# An antibody Fv against a LytTR family regulator

An arginine in a loop of the target, a LytTR family transcriptional regulator from Neolewinella, meets both chains of the starting antibody Fv. Around it lie polar and aromatic side chains from neighbouring strands and loops. All structures and binding outcomes here are computed, not measured.

Target sequence: MAFQSGQLTITSDPRSPDPRRDRIYVHYKKRMTRIMTSEIRYVEANRAYCHLVTTDGREFTLSLSLGALERQLPQGNIIRIHRSYLANVLHIDGIGDKALRTGKKTLPLSRNCREELFRRIRVIGKG

Starting design: VH: EVQLVESGGGLVQPGGSLRLSCAASGYTFSTYAINWVRQAPGKGLEWVGWINPRWKITTYAADFKRRFTFSLDTSKSTAYLQMNSLRAEDTAVYYCAKPPSDEPPYDGNVEVWGQGTLVTVSS VL: DIQMTQSPSSLSASVGDRVTITCSASQDVEEAVNWYQQKPGKAPKVLIYFADDLESGVPSRFSGSGSGTDFTLTISSLQPEDFATYYCQQFYSNPETFGQGTKVEIK

Backbone model:
């Protein structure tokens, strides 16, 4: 470990937690509840409501549209896969032609969203 | 075939109460929300609110929160709108509507409306 | 609340005319807008989902467009059965809100 006299320059460590990027807080059951973005499996929409499902099985119903939620989510691994769904790329277990699998759940995958999804993942053997 | 049928409308005095029913058939009732929308004679459409049995939530437009209550009887595939402290401005045709399916596959899923039931609030 | 303002409130048109109805949202609603047709004494019928997605069984002369705050319903060649009142609706945020309606009448 070296100490430099005079000026100490501290650069951001990309591995350091950033609470504006790695978590969200939602109003749920009369309180603000923290959800780590890595724990989000997928989001399902119905009109002006979203149902957010975590990897450990917690479910949150949020009073906002999917688009509004998408805009408030940190940039990262949670992406639009269908007009009614967001999915966390970290938790996608299989990708088919018109659907994807995340855990035991099968979600629809639109053509436009499929192309964007493939830009975000490494596929072995694809020419 | 998905169908919704409203009933329970009629004439009621100001300050009175009335319960509307929305009988559903042709789909798994417990998995879909029911929207309530009303239309006063000669006027436009007004959202009253909705109930979602799967997500176990209810939401009312602000004007109705304290006077109207949604409920369900899943054994009869029926949604209810309980209206209390009725006023003349509550006179309207009341509709229930089921949103499109949110289960895969989504092709061919449509929003379905009932035919409406008239509520008249008059002395 | 998000206000939906339709224009015009009414119009008179002839069979075969191109009819355009606009809907303006008081804030950004993305594409979360539906269009409905209603005939006297009947329930509303959805024509367009999500600004531009034509409902199954709806004639192709109907089309929708728009995003953000400005939306348009177009009837490319008006037919006798199209004389009705048309509503836009946002479902971006609660409460869901409808435009005041546009009555399309025969001239």
């Amino acid at each position: 470990m070296a100490f430099q006299s005079g000026q100490l320059t501290i650069t951001s460590d990309p591995r350091s937690p950033d609470p504006r990027r790695d978590r969200i807080y939602v109003h749920y059951k009369k309180r603000m509840t923290r959800i780590m973005t890595s724990e989000i499996r997928y989001v399902e929409a119905n009109r002006a409501y979203c149902h957010l499902v975590t990897t450990d099985g917690r479910e949150f119903t949020l009073s906002l549209s999917l688009g509004a939620l998408e805009r408030q989510l940190p940039q990262g691994n949670i992406i639009r896969i269908h007009r009614s769904y967001l999915a966390n790329v970290l938790h996608i277990d299989g990708i088919g032609d018109k659907a994807l699998r995340t855990g035991k759940k099968t979600l629809p995958l639109s053509r436009n969203c499929r192309e964007e999804l493939f830009r975000r993942i490494r596929v072995i053997g694809k020419g | 075939e998905v169908q919704l049928v409203e009933s329970g409308g009629g004439l009621v005095q100001p300050g009175g109460s009335l319960r509307l029913s929305c009988a559903a058939s042709g789909y798994t009732f417990s998995t879909y929300a029911i929207n309530w929308v009303r239309q006063a004679p000669g006027k436009g459409l007004e959202w009253v609110g909705w109930i979602n049995p799967r997500w176990k939530i209810t939401t009312y437009a602000a004007d109705f929160k304290r006077r109207f209550t949604f409920s369900l009887d899943t054994s009869k595939s029926t949604a209810y709108l309980q209206m209390n402290s009725l006023r003349a401005e509550d006179t309207a045709v009341y509709y229930c509507a089921k949103p499109p399916s949110d289960e895969p596959p989504y092709d061919g899923n449509v929003e379905v409306w009932g035919q409406g039931t008239l509520v008249t609030v008059s002395s | 609340d998000i206000q939906m303002t339709q224009s015009p409130s009414s119009l008179s048109a002839s069979v075969g005319d191109r009819v355009t109805i606009t809907c303006s949202a008081s804030q950004d609603v993305e594409e979360a807008v539906n269009w409905y047709q209603q005939k006297p004494g009947k329930a509303p019928k959805v024509l367009i989902y999500f600004a531009d997605d034509l409902e199954s069984g709806v004639p192709s002369r109907f089309s929708g467009s728009g995003s953000g705050t400005d939306f348009t319903l177009t009837i490319s060649s008006l037919q006798p059965e199209d004389f009705a009142t048309y509503y836009c609706q946002q479902f971006y945020s609660n409460p869901e809100t409808f435009g005041q309606g546009t009555k399309v009448e025969i001239k």

Binder residues are marked HC (heavy chain) or LC (light chain), and unmarked residues belong to the target. Numbering is sequential along each chain. Each mutant is built on the running best and compared with it.

## The glutamates beside R47

HC E111, in CDR-H3, forms a salt bridge with target R47. The change HC E111R brings a decline in predicted binding. The mutant cannot be placed reliably on the target, plausibly because two arginines now repel where opposite charges attracted.

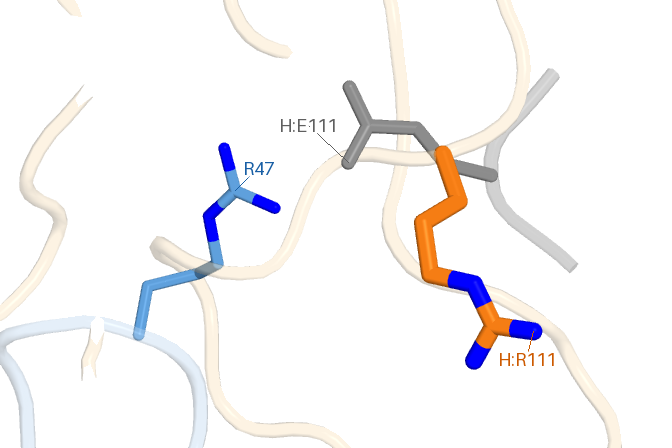
HC E111R near target R47, overlaid on the earlier pose, with the old side chain gray, the new one orange and the target blue. The close-ups each come from a single predicted structure, whose polar contacts are dashed; the description keeps to bonds found in a majority of the models.

LC E96, in CDR-L3, also pairs with R47. Swap in LC E96L and the Fv ends up a weaker predicted binder, again with an uncertain pose. Leucine introduces no opposing charge, so losing the carboxylate seems costly in itself. The starting design remains the running best.

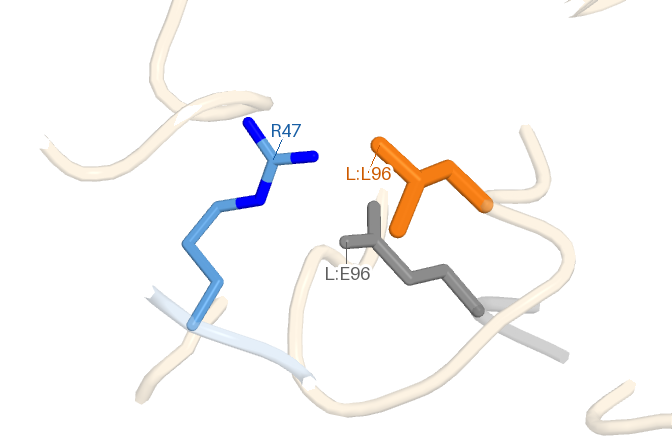
LC E96L beside target R47.

## CDR-H3 and the strand from K105 to P108

HC E103 only grazes target K105. Under HC E103H, predicted binding is better, and this mutant becomes the running best. The histidine lightly contacts E44 and Y85, while HC R54 comes close to the like charge of K105. These contacts explain little, though removing an acid near E44 may relieve repulsion.

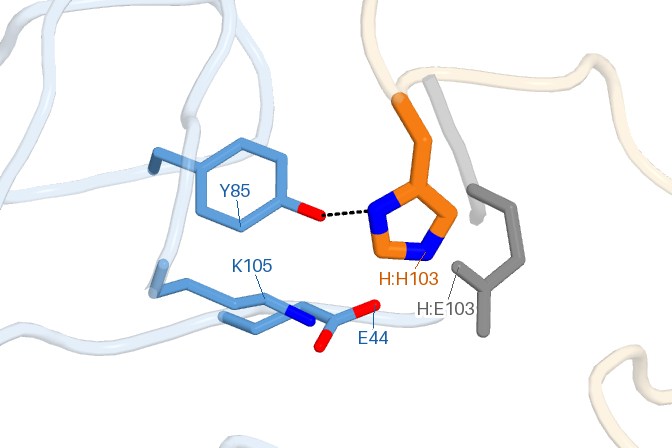
HC E103H with target E44, Y85 and K105.

HC P104 makes slight contact with target T106. The HC P104F change seems to do nothing for predicted binding. The ring lies against A99, T106, L107 and P108, but this broader contact brings no evident benefit, and proline stays.

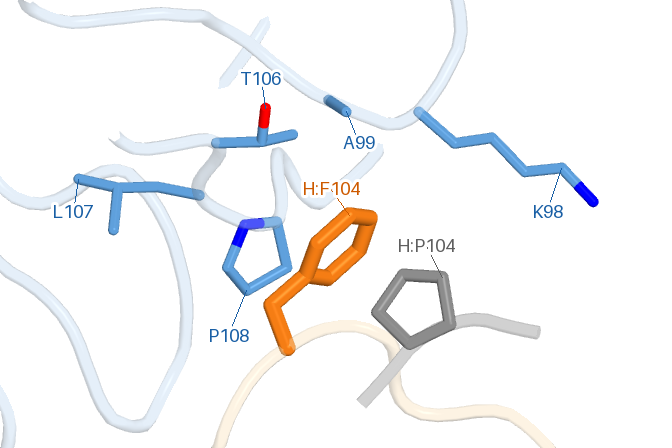
HC P104F with target K98, A99 and T106 to P108, the old binder overlaid on the new pose.

Its neighbour HC P105 has no consistent contact with the target. The predicted outcome of HC P105F is a gain in binding, and the change is kept. Phenylalanine rests on A99 and T106, and HC H103 gains a hydrogen bond to the T106 backbone. The ring may bury nonpolar surface, or removing proline may let the loop settle differently.

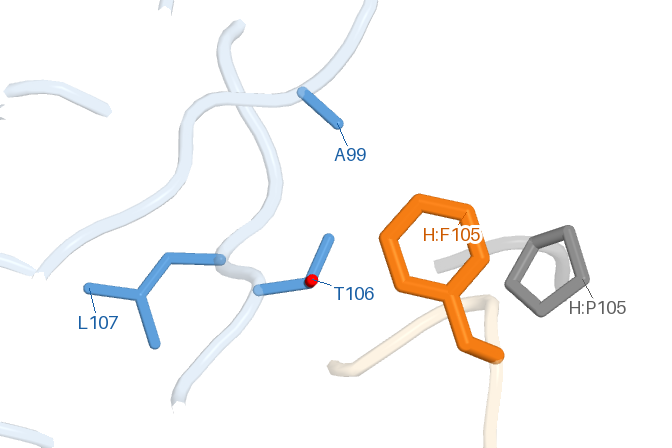
HC P105F with target A99, T106 and L107.

## The light chain against R83 and S65

LC D53, in CDR-L2, forms a salt bridge with target R83. With the change LC D53M, the expected outcome is a decline in binding, so aspartate stays. Methionine merely brushes R83. HC F105 gains contact with L107 and P108, while HC H103 loses its bond to T106. The missing charge pair is the simplest explanation.

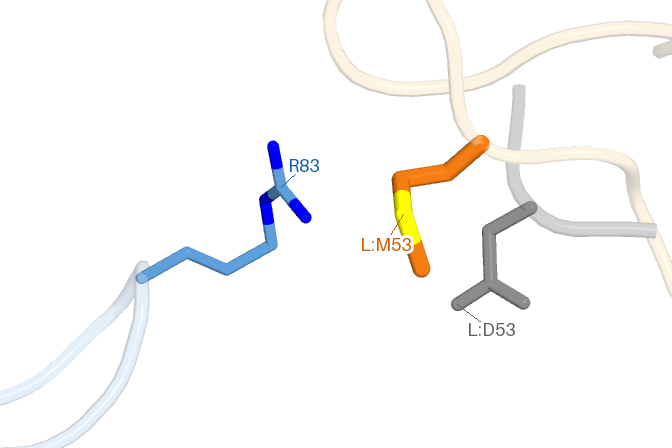
LC D53M beside target R83.

LC Y92, in CDR-L3, lies against target S65. Swap in LC Y92N and the Fv ends up a stronger predicted binder, the new running best. Asparagine only skims A48 and S65, but LC E30 gains a hydrogen bond to S65, perhaps because the bulky ring no longer obstructs it. The improvement comes despite loss of the bond between HC H103 and T106.

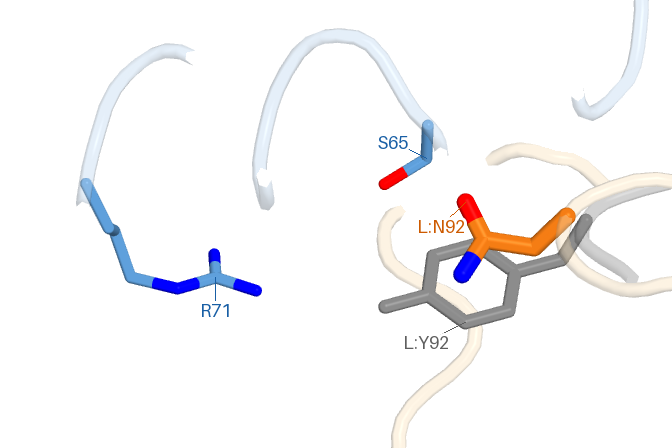
LC Y92N with target S65 and R71.

## The heavy chain over R47, Y49 and E44

HC P99, at the base of CDR-H3, hardly reaches target R47. Under HC P99L, modelled binding is better, and the change is carried forward. Leucine fits against R47, although HC W55 loses contact with C50. An arginine has a hydrocarbon stem as well as a charged tip, and the longer nonpolar side chain probably helps enclose it.

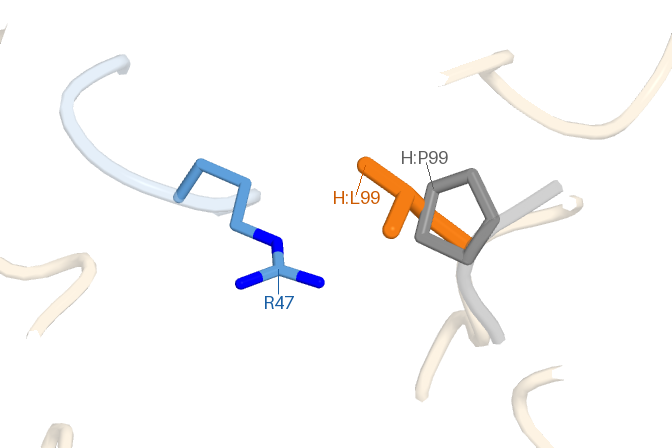
HC P99L beside target R47.

HC I57, in CDR-H2, rests on target Y49 and T61. The HC I57R change seems to hurt predicted binding and is dropped. Arginine keeps those contacts and adds a hydrogen bond to S63, while HC W50 gains a bond to N46 but loses contact with R47. The new bonds may not repay that loss or the cost of confining a flexible, charged side chain.

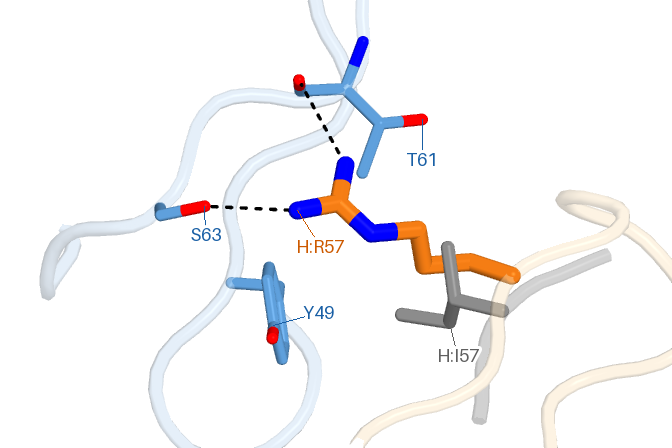
HC I57R with target Y49, T61 and S63.

HC R54, in the same loop, forms a salt bridge with target E44. The outcome of HC R54K is no real change in predicted binding, and arginine is retained. Lysine scarcely contacts E44, and LC E96 fits less closely against R47. This particular salt bridge appears to contribute little, at least while a positive charge remains.

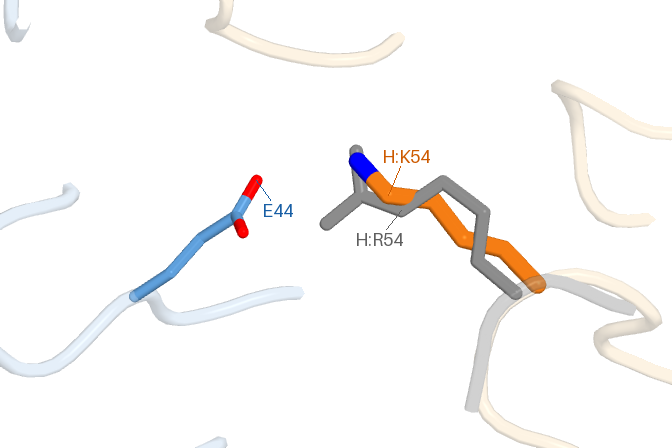
HC R54K beside target E44.

## CDR-L3 and CDR-H3 across the site

In the running best, LC E96 both lies against target R47 and pairs with its charge. The change LC E96K produces a large decline in predicted binding and is discarded. No dependable pose emerges. Lysine presumably adds repulsion to the loss of the salt bridge, which fits the milder decline with neutral leucine.

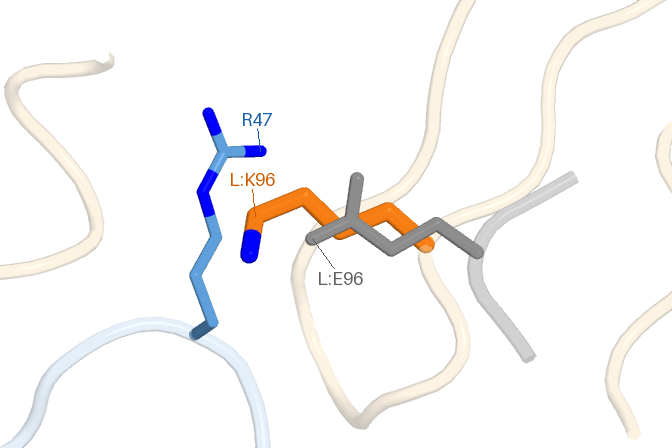
LC E96K near target R47, overlaid on the earlier pose.

HC H103 now lies against target K105 and hydrogen bonds to it. Swap in HC H103G and the Fv is predicted to bind much like the running best, which stands. Glycine has only faint contact with E44 and Y85, and LC E96 sits less snugly on R47. Since the histidine side chain seems dispensable, its earlier benefit may have come from removing glutamate.

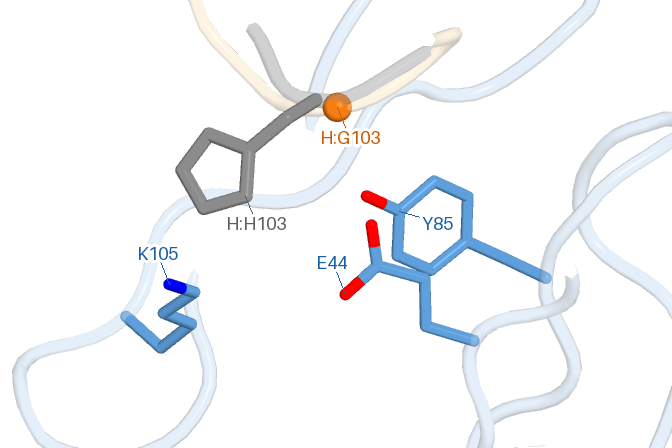
HC H103G with target E44, Y85 and K105.

LC N94, in CDR-L3, hydrogen bonds to target Y49. Under LC N94H, predicted binding is essentially unaffected, and asparagine stays. Histidine gives up that bond and just grazes A48, while LC E96 again loses some contact with R47. The bond to Y49 therefore looks optional.

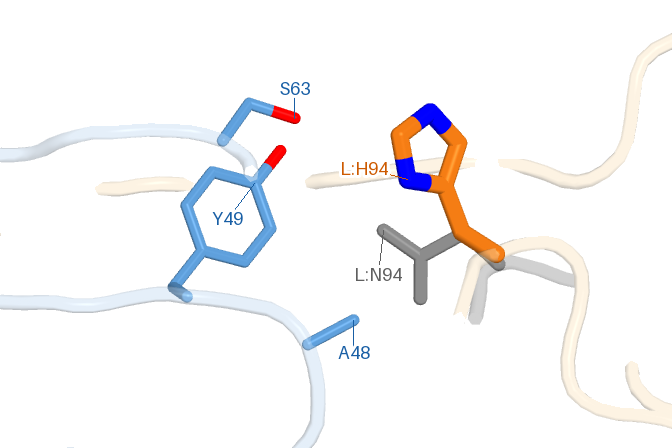
LC N94H with target A48, Y49 and S63.

HC D102 nestles against target H82, R83 and S84, with a salt bridge to R83 and a hydrogen bond to S84. The HC D102E change seems to make no difference to predicted binding and is not adopted. Glutamate keeps the bond to S84 but trades H82 and R83 for A45 and N46. HC W55 regains C50, and HC F105 reaches P108. These gains may offset the lost salt bridge.

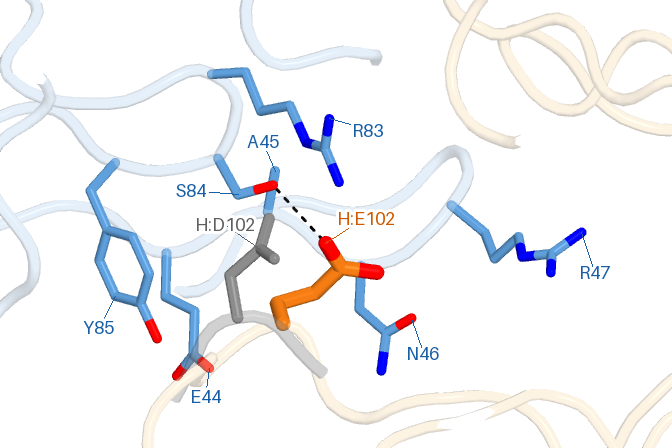
HC D102E with target E44 to R47 and R83 to Y85.

## CDR-H2 and the surface from E44 to H51

HC W55 covers target E44, A45, N46, Y49 and H51. The predicted outcome of HC W55R is a loss of binding, so tryptophan stays. Arginine pairs with E44 and E59 and still touches H51, but HC R54 loses E44, HC W50 loses N46 and HC D102 loses H82. Further away, HC F105 gains L107 and P108, and LC E30 bonds to the G67 backbone. The new charge pairs apparently cannot replace a broad aromatic face and the fit around it.

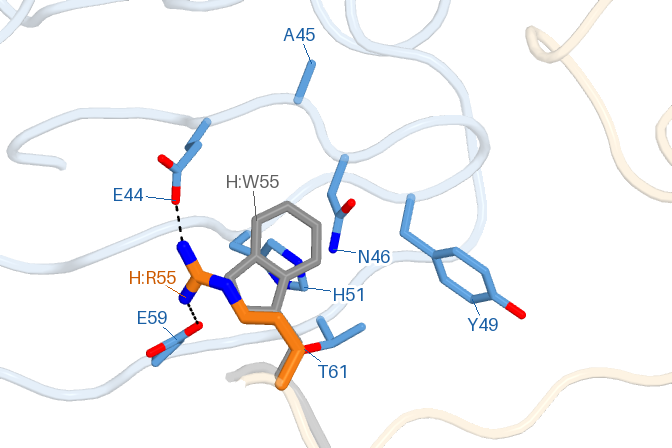
HC W55R with target E44 to N46, Y49, H51, E59 and T61.

## What the target wants from a binder

The best design overall combines HC E103H, HC P105F, LC Y92N and HC P99L. It is predicted to bind far better than the start, and its interface is modelled with confidence.

Final design: VH: EVQLVESGGGLVQPGGSLRLSCAASGYTFSTYAINWVRQAPGKGLEWVGWINPRWKITTYAADFKRRFTFSLDTSKSTAYLQMNSLRAEDTAVYYCAKLPSDHPFYDGNVEVWGQGTLVTVSS VL: DIQMTQSPSSLSASVGDRVTITCSASQDVEEAVNWYQQKPGKAPKVLIYFADDLESGVPSRFSGSGSGTDFTLTISSLQPEDFATYYCQQFNSNPETFGQGTKVEIK

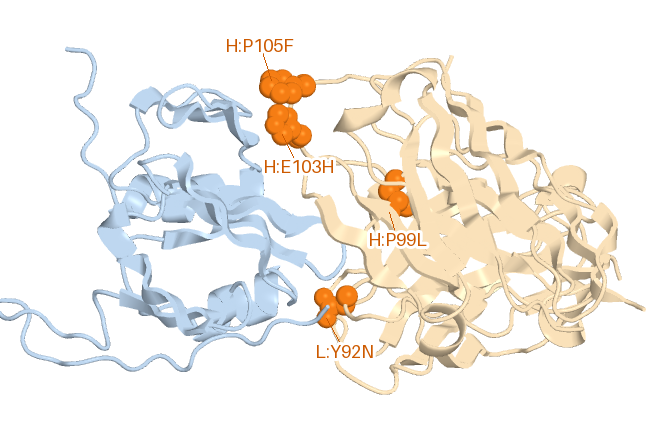
The final complex, with the target pale blue, the binder pale orange and side chains that differ from the start as orange spheres.

The predictions favor enclosing target R47 with the acids HC E111 and LC E96 and with nonpolar surface from HC L99, HC W50 and LC F91. Target R83 also favors an acid at LC D53, alongside LC Y49 and LC F50. The surface around target Y49 suits the broad ring of HC W55 and the compact, nonpolar HC I57.

At the edges, the predictions prefer asparagine to tyrosine at LC 92, and histidine or glycine over glutamate at HC 103, the glycine by inference. They also prefer phenylalanine to proline at HC 105, although that ring has no steady target contact in the final model. HC 54, HC 102, HC 104 and LC 94 tolerate the substitutions tried.

The changes to avoid, by these predictions, are placing positive charge against R47, removing the acid at LC 96 or LC 53, and exchanging the hydrophobic side chains at HC 55 and HC 57 for arginine, even when it offers new polar bonds.